The surface this antibody Fv covers belongs to an archaeal ArsR family transcriptional regulator, possibly one domain of it. It spans helices that mix acidic, basic and hydrophobic side chains, along with neighbouring strands and loops.

The target sequence: MSIEIDDDIIRKISELFLHSDAIKLLIALYGKEMALVSVAEEIAGKYAISILVKLKLARLYKVNRTIVIALTDKGRNISRAVWEIYSMWKGVKHATQAT

The starting Fv: VH: EVQLQQSGPELVKPGASVKMSCKASGYTSTGYYTHWVKQKPGQGLEWIGYIDPYYGSTKYNEKFKGKATLTSDKSSSTAYMELSSLTSEDSAVYYCARDGSDEYWGQGTLVTVSA VL: DIVMTQSPATLSVTPGDRVSLSCRASQSDVYFLHWYRQKSHESPRLLIKYMITQVSGIPSRFSGSGSGSDFTLSINSVEPEDVGVYYCQNFFEGILTFGSGTKLEIK

Predicted complex (target, then binder):
């Protein structure tokens, strides 16, 4: 099994991690089915929302008289990974002591 | 309360450059981008570009590449725009605006290019 | 390039009228659609964000509707203070695009 690193995927990862507001929003949406777009905007601003949509990690939906944001399948998987990175950095004992 | 205070009006000659400022007060400019917008007299709004005040990264409308240069000074919470090689087509009011949960606009800077 | 088309260019009305201002985007599936009013000698003021969401402090007579690429700003009962130019704006991948504006006048 060969490991080939796709430069286009690396560029997407880099684009995501250059935007701390987008990372904050991913963490905030982790584990949620959906959230009001107004709440997401209060958390991280509209630029963060647009980055997640551009990278196809989230989508916007009109539901009745409201606009909501929800993570895509890829967005949920990446948000979980980002949450674990955040937890390791914060010093969660279980993540840092795995051997 | 957030306020964006822009520098005063400029009267300049063709071919010169002008640098204007947009200072945020009452709330830090961290976390959200500063946009610049042009409005010629009696005309509509035209987006110039934005600057990320934390990283200093910019994005420009293609029409303004080479015309406008956006910079920022985090220590003073001030964004700057420099317009170069001025012509009469650059005579306009220039607004700064900060995006976020609420959007805030400066009062505008009038630039008049006259021989 | 994204183009935002507004119509009509000018709308002359009587106080109390119900009016509708149109905005059409050249792209589909637009969600970052915002409406502004600019009164004479003032900076633009945000009225509606994300197609339909009223901004806090904006009179309830203003409402947004539409989806996809066609959007409407409605004023249920126009008041004299509503005179100004109304702009729609699209935000896409960091780029802001304004419509040409609709000037609202009182007869």
């Amino acid at each position: 099994m060969s490991i080939e690193i796709d430069d286009d995927i690396i560029r997407k990862i880099s684009e995501l991690f250059l935007h701390s507001d987008a990372i904050k929003l991913l963490i905030a949406l982790y584990g949620k089915e959906m959230a009001l777009v107004s709440v997401a905007e209060e958390i991280a601003g509209k630029y963060a929302i647009s980055i997640l949509v551009k990278l196809k990690l989230a989508r916007l939906y009109k539901v009745n008289r409201t606009i909501v944001i929800a993570l895509t399948d890829k967005g949920r998987n990446i948000s979980r990974a980002v949450w674990e990175i955040y937890s390791m950095w914060k010093g969660v004992k279980h993540a840092t002591q795995a051997t | 309360e957030v306020q964006l205070q822009q520098s005063g009006p400029e009267l300049v000659k063709p071919g010169a450059s002008v640098k204007m400022s947009c200072k945020a007060s009452g709330y830090t400019s961290t976390g959200y981008y500063t946009h610049w917008v042009k409005q010629k007299p009696g005309q509509g709004l035209e987006w110039i570009g934005y600057i990320d005040p934390y990283y200093g990264s910019t994005k420009y409308n293609e029409k303004f590449k080479g015309k406008a240069t956006l910079t920022s000074d985090k220590s003073s919470s001030t964004a700057y725009m420099e317009l170069s090689s001025l012509t009469s087509e650059d005579s306009a009011v220039y607004y700064c605006a900060r995006d976020g949960s609420d959007e805030y606009w400066g009062q505008g800077t009038l630039v008049t290019v006259s021989a | 390039d994204i183009v935002m088309t507004q119509s009509p260019a000018t709308l002359s009305v009587t106080p109390g009228d119900r009016v509708s201002l149109s905005c059409r985007a050249s792209q589909s599936d637009v969600y970052f659609l915002h409406w502004y009013r600019q009164k004479s000698h003032e900076s633009p003021r945000l009225l509606i964000k994300y197609m339909i969401t009223q901004v806090s402090g904006i009179p309830s007579r203003f409402s947004g509707s539409g989806s996809g690429s066609d959007f409407t700003l409605s004023i249920n009962s126009v008041e004299p203070e509503d005179v100004g130019v109304y702009y729609c704006q699209n935000f896409f991948e960091g780029i802001l695009t304004f419509g040409s504006g609709t000037k609202l006048e009182i007869k």

Every structure and every effect on binding described here is a computed prediction, not a measurement. Antibody residues are marked HC (heavy chain) or LC (light chain) and numbered sequentially along each chain. Each design makes one replacement in the baseline, the best design so far, which at first is the starting Fv.

Changing LC Asp29 to Ser, in CDR-L1, is predicted to be harmful. The aspartate has no consistent contact with the target, and the serine design cannot be placed reliably, so the contacts do not explain the loss.

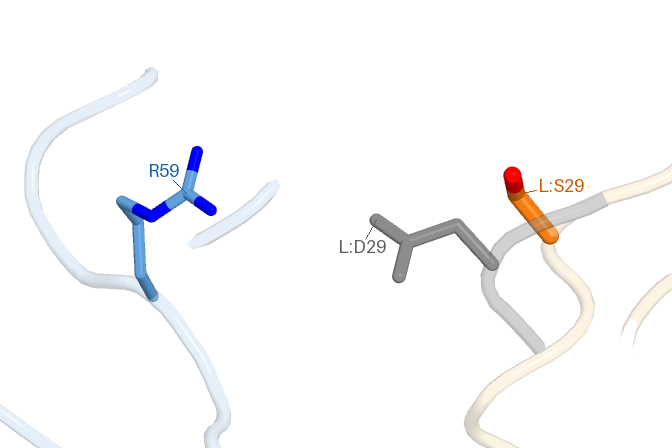
LC Asp29 to Ser near target Arg59, with the old side chain gray, the new one orange and the target's residues blue. Only one of the repeated predictions is pictured each time, with dashes for its possible hydrogen bonds; a bond that most other predictions lack is treated as absent in the text.

With LC Phe91 to Lys, in CDR-L3, predicted binding is much weaker. The phenylalanine lies against target Lys46, Tyr47 and Ser50, while the lysine design's position is uncertain. Trading a ring for a positive charge beside a target lysine probably costs packing and adds repulsion.

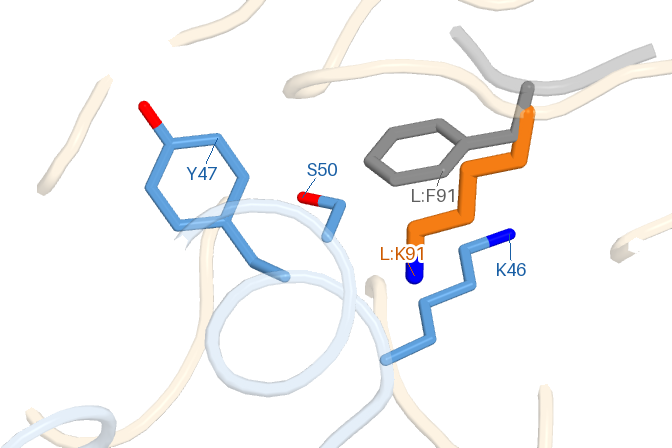
LC Phe91 to Lys, superimposed on the baseline's pose, with target Lys46, Tyr47 and Ser50.

HC Tyr33 to Val, in CDR-H1, reduces predicted binding. The tyrosine rests against target Tyr47, which a short, branched valine may struggle to reach. No dependable model of the new complex is available to confirm this.

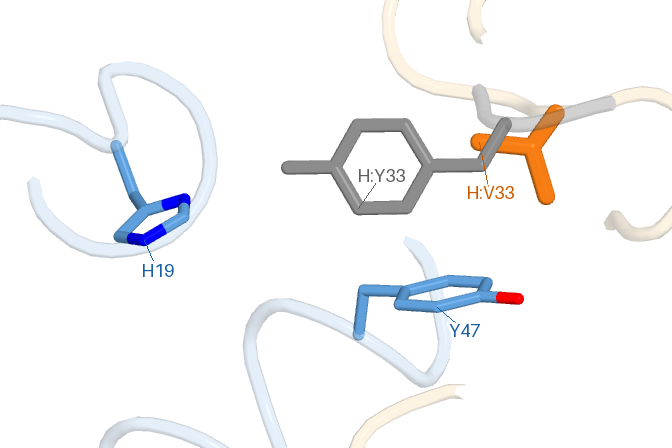
HC Tyr33 to Val, with target His19 and Tyr47.

For LC Glu93 to Gln, in CDR-L3, predicted affinity decreases sharply. The glutamate lies along target Lys54, and the glutamine's contacts are unresolved. Since the two side chains are nearly the same shape, the likely cause is the loss of negative charge beside that lysine.

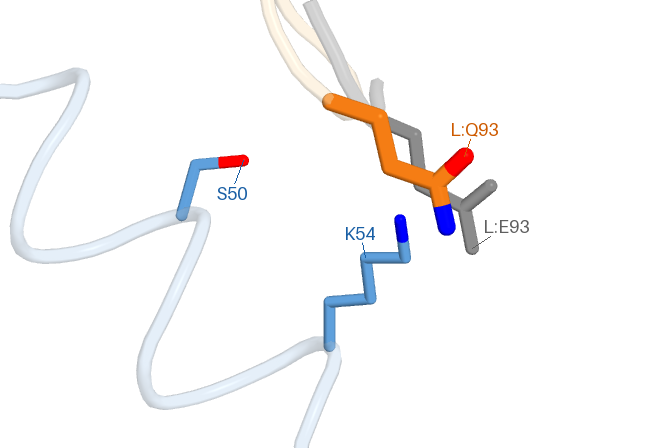
LC Glu93 to Gln, with target Ser50 and Lys54.

The design carrying LC Tyr50 to Phe, in CDR-L2, is predicted to bind worse. The tyrosine meets target Val37 and Glu41, and the replacement removes only its hydroxyl. The new arrangement is unclear, but a hydrogen bond donor plausibly suits a site next to glutamate.

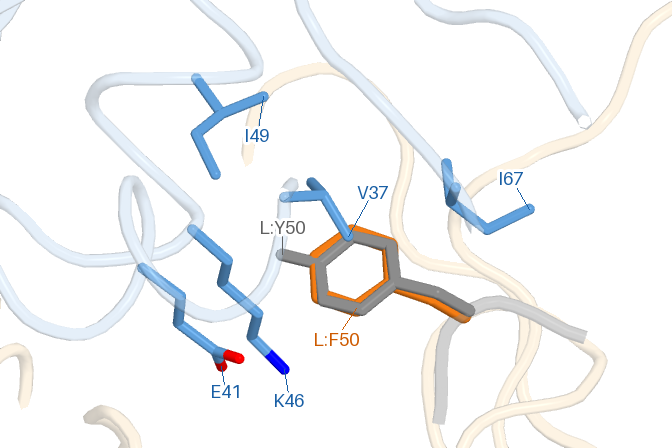
LC Tyr50 to Phe among target Val37, Glu41, Lys46, Ile49 and Ile67.

HC Ser101 to Lys, in CDR-H3, improves predicted binding. Both side chains contact target Glu42, but lysine brings greater reach and a complementary charge, which probably accounts for the gain. Nearby, HC Asp99 acquires a hydrogen bond to target Tyr47. This design takes over from the starting Fv as the baseline.

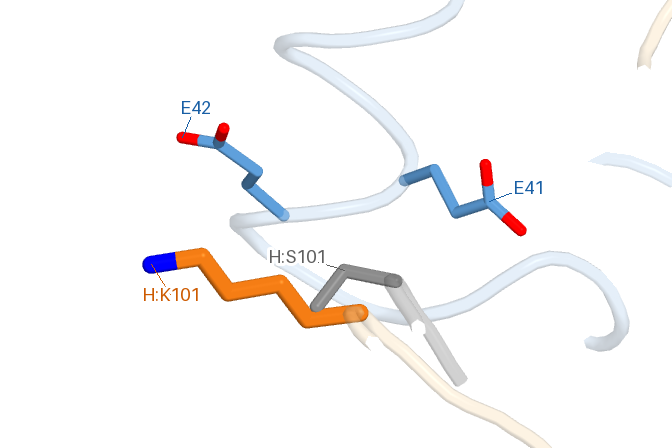
HC Ser101 to Lys beside target Glu41 and Glu42.

In the same loop, HC Asp99 to Tyr is predicted to be harmful. The aspartate forms a salt bridge with target Lys46 and a hydrogen bond to target Tyr47, whereas the tyrosine only leans on that lysine. HC His35 also loses its hydrogen bond to target Tyr47. New contacts, including a salt bridge from HC Glu103 to target Lys46, apparently fail to compensate, and the aspartate stays.

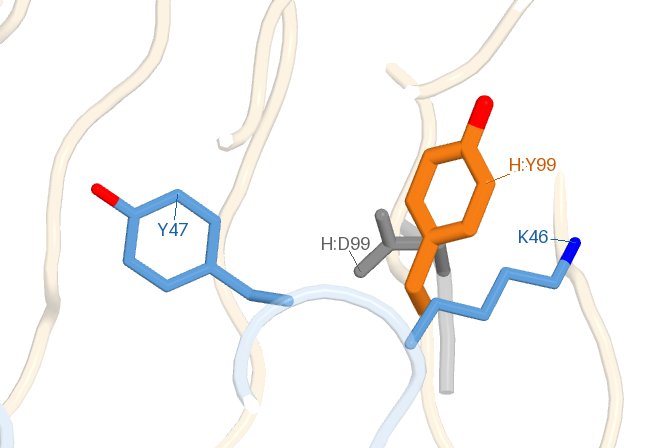
HC Asp99 to Tyr, with target Lys46 and Tyr47.

LC Phe91 to Tyr gives weaker predicted binding. The added hydroxyl would have to fit where the ring meets target Lys46, Tyr47 and Ser50. It may lack room or a bonding partner there, although the modelled complex is too uncertain to tell.

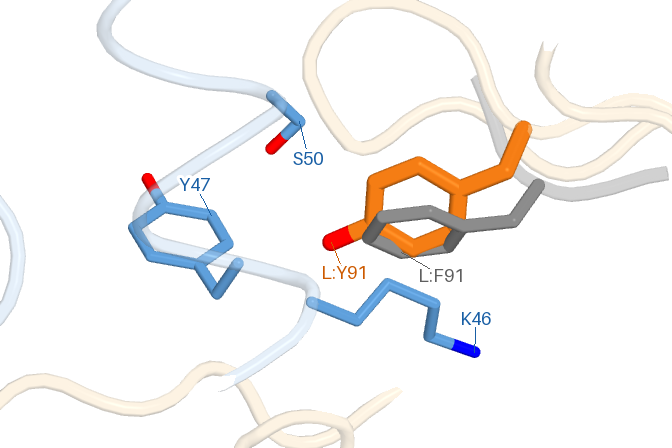
LC Phe91 to Tyr beside target Lys46, Tyr47 and Ser50.

With LC Tyr31 to Lys, in CDR-L1, predicted affinity decreases greatly. The tyrosine covers target Leu60 and Tyr61 on a strand and hydrogen bonds to the leucine's backbone. No clear binding mode emerges with lysine, whose flexible, charged chain is presumably a poor substitute for a flat ring on this patch.

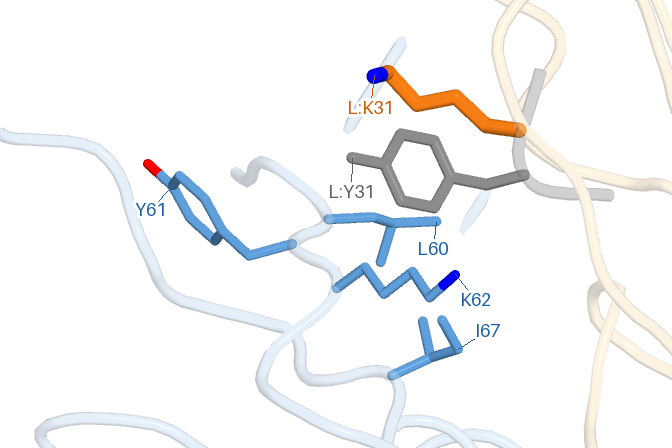
LC Tyr31 to Lys, superimposed on the baseline's pose, with target Leu60, Tyr61, Lys62 and Ile67.

At the next position, LC Phe32 to Tyr is predicted to be very harmful. The phenylalanine sits among target Ile49, Ser50 and Leu60, a largely nonpolar setting. The tyrosine's placement is unreliable, but burying a hydroxyl there could crowd the site or strip it of water without supplying a partner.

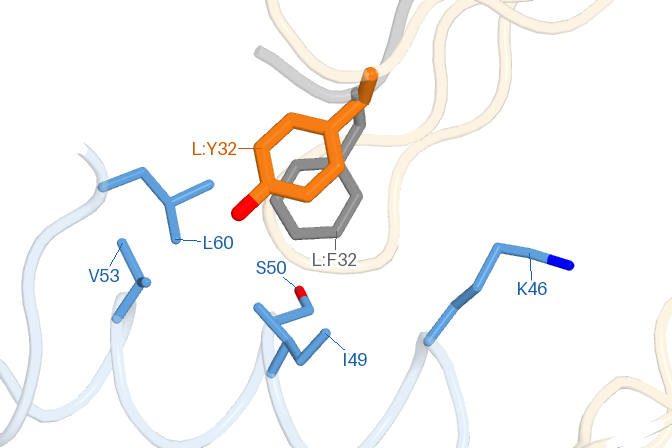
LC Phe32 to Tyr among target Lys46, Ile49, Ser50, Val53 and Leu60.

The design with HC Tyr33 to Phe is predicted to bind far worse. It retains the ring that contacts target Tyr47 in the baseline, yet yields no trustworthy bound structure. Valine and phenylalanine both lack the hydroxyl, which suggests that this position needs a polar tip as well as bulk.

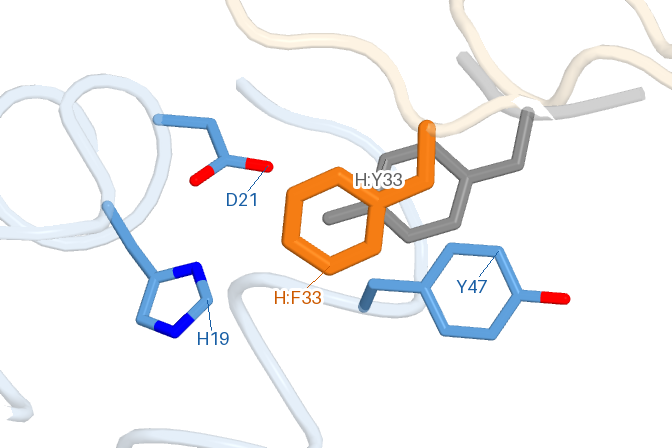
HC Tyr33 to Phe, with target His19, Asp21 and Tyr47.

After HC Tyr32 to Arg, also in CDR-H1, predicted binding is stronger. The tyrosine only grazes target Glu41, Glu42 and Gly45, while the arginine hydrogen bonds to the backbone of target Ala44. Its positive charge probably suits this acidic neighbourhood too.

Contacts shift elsewhere as well. Salt bridges form from HC Glu103 to target Lys46 and from LC Glu93 to target Lys54, and LC Tyr50 gains a hydrogen bond to target Glu41. HC His35 and HC Asp99 lose theirs to target Tyr47, so the gain may reflect the whole adjustment. The arginine joins HC Lys101 in the baseline.

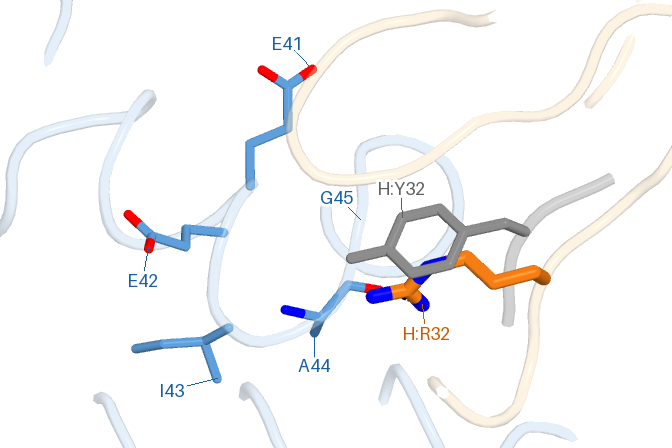
HC Tyr32 to Arg beside target Glu41, Glu42, Ile43, Ala44 and Gly45.

LC Glu93 to Asp increases predicted affinity. The shorter acid keeps the salt bridge with target Lys54 and the hydrogen bond from its own backbone to target Ser50, though it sits near the like charge of target Glu15. LC Phe32 now reaches target Val53, and LC Phe92 settles against target Val53 and Lys54. Unlike glutamine, aspartate preserves the charge, and its shortness may let these rings move closer. It is carried into the baseline.

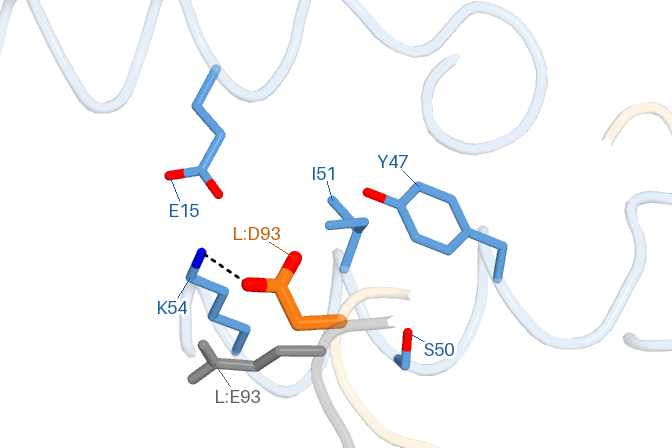
LC Glu93 to Asp among target Glu15, Tyr47, Ser50, Ile51 and Lys54.

Changing LC Phe92 to Leu, in CDR-L3, reduces predicted binding. Where the ring contacts target Val53 and Lys54, the leucine merely brushes target Ser50. It is still hydrophobic, but seems too small to cover the same surface.

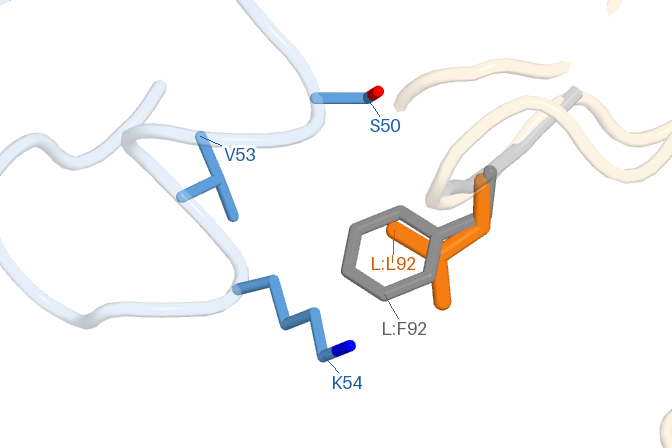
LC Phe92 to Leu, with target Ser50, Val53 and Lys54.

For LC Ile52 to Ser, in CDR-L2, predicted binding is far weaker. The isoleucine nestles against target Lys62, Arg65, Thr66 and Ile67, and serine exchanges that packing for a hydrogen bond to the backbone of target Arg65. Elsewhere, HC Lys59 approaches the like charge of target Lys54. The new bond appears to be poor compensation for the lost nonpolar contact.

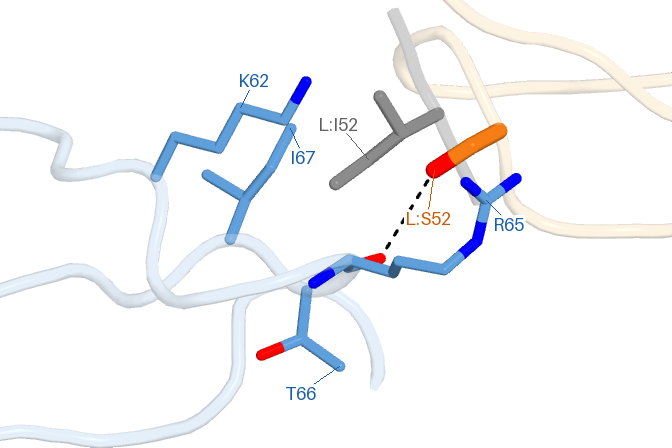
LC Ile52 to Ser beside target Lys62, Arg65, Thr66 and Ile67.

LC Tyr50 to Asp is predicted to be harmful. In this baseline the tyrosine touches target Val37, Glu41, Leu60 and Ile67 and hydrogen bonds to the glutamate. Aspartate gives up those contacts and puts a negative charge near that same glutamate, while HC Lys101 loses its salt bridge with target Glu42. Repulsion and lost packing probably both contribute.

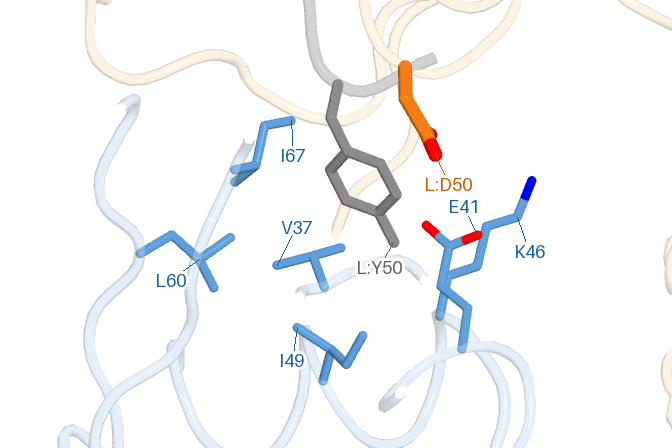
LC Tyr50 to Asp among target Val37, Glu41, Lys46, Ile49, Leu60 and Ile67.

With LC Phe91 to Pro, the Fv is predicted to bind much worse. The ring that meets target Lys46 and Tyr47 is gone, and the proline's contacts cannot be assigned. Proline also restricts the backbone, so it may distort CDR-L3.

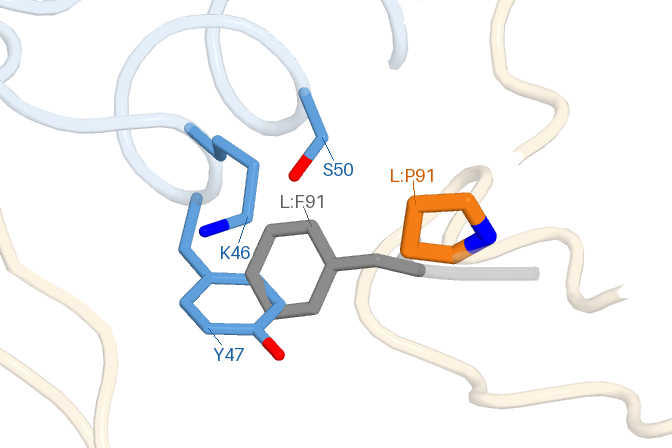
LC Phe91 to Pro, with target Lys46, Tyr47 and Ser50.

LC Phe32 to Leu decreases predicted affinity. The phenylalanine spans target Ile49, Ser50, Val53 and Leu60, but leucine makes only glancing contact with target Lys46 and Leu60. LC Phe92 also slips off target Val53. Together with the tyrosine result, this suggests a site fitted to a large, wholly nonpolar ring.

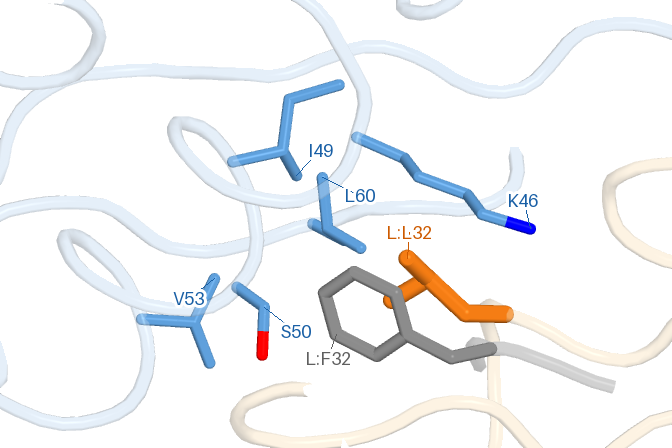
LC Phe32 to Leu among target Lys46, Ile49, Ser50, Val53 and Leu60.

The best design overall combines HC Ser101 to Lys, HC Tyr32 to Arg and LC Glu93 to Asp. It is predicted to bind far better than the starting Fv, with moderate confidence in the modelled interface.

Its sequence: VH: EVQLQQSGPELVKPGASVKMSCKASGYTSTGRYTHWVKQKPGQGLEWIGYIDPYYGSTKYNEKFKGKATLTSDKSSSTAYMELSSLTSEDSAVYYCARDGKDEYWGQGTLVTVSA VL: DIVMTQSPATLSVTPGDRVSLSCRASQSDVYFLHWYRQKSHESPRLLIKYMITQVSGIPSRFSGSGSGSDFTLSINSVEPEDVGVYYCQNFFDGILTFGSGTKLEIK

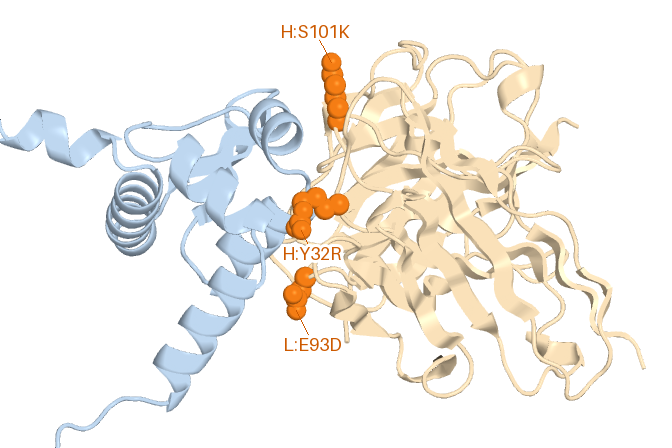
The final complex, with the target pale blue, the Fv pale orange and the side chains that differ from the start as orange spheres.

Against this target, the predictions favor charges matched to each local patch. The acidic area around target Glu41 and Glu42 suits positive side chains, supplied by HC Lys101, HC Arg32 and the framework residue LC Lys49. Target Lys46 is met by the acids HC Asp99 and HC Glu103, and target Lys54 by an acid at LC position 93, where aspartate is preferred to glutamate.

They also favor bulky, closely fitted side chains across the rest of the site. LC Phe32, LC Phe91 and LC Phe92 lay nonpolar rings along the helix from target Lys46 to Lys54, while LC Tyr31 and LC Ile52 cover the strands and their connecting loop. Tyrosine is preferred where its hydroxyl can find a partner: in the final model, HC Tyr33 hydrogen bonds to target His19 and LC Tyr50 to target Glu41.

The predictions argue against shrinking these packing residues, exchanging their rings for charges or proline, and removing the acids at HC position 99 or LC positions 29 and 93. Even swaps between phenylalanine and tyrosine are disfavored wherever they are tried, so the hydroxyl is best kept at HC position 33 and LC position 50, and left off at LC positions 32 and 91.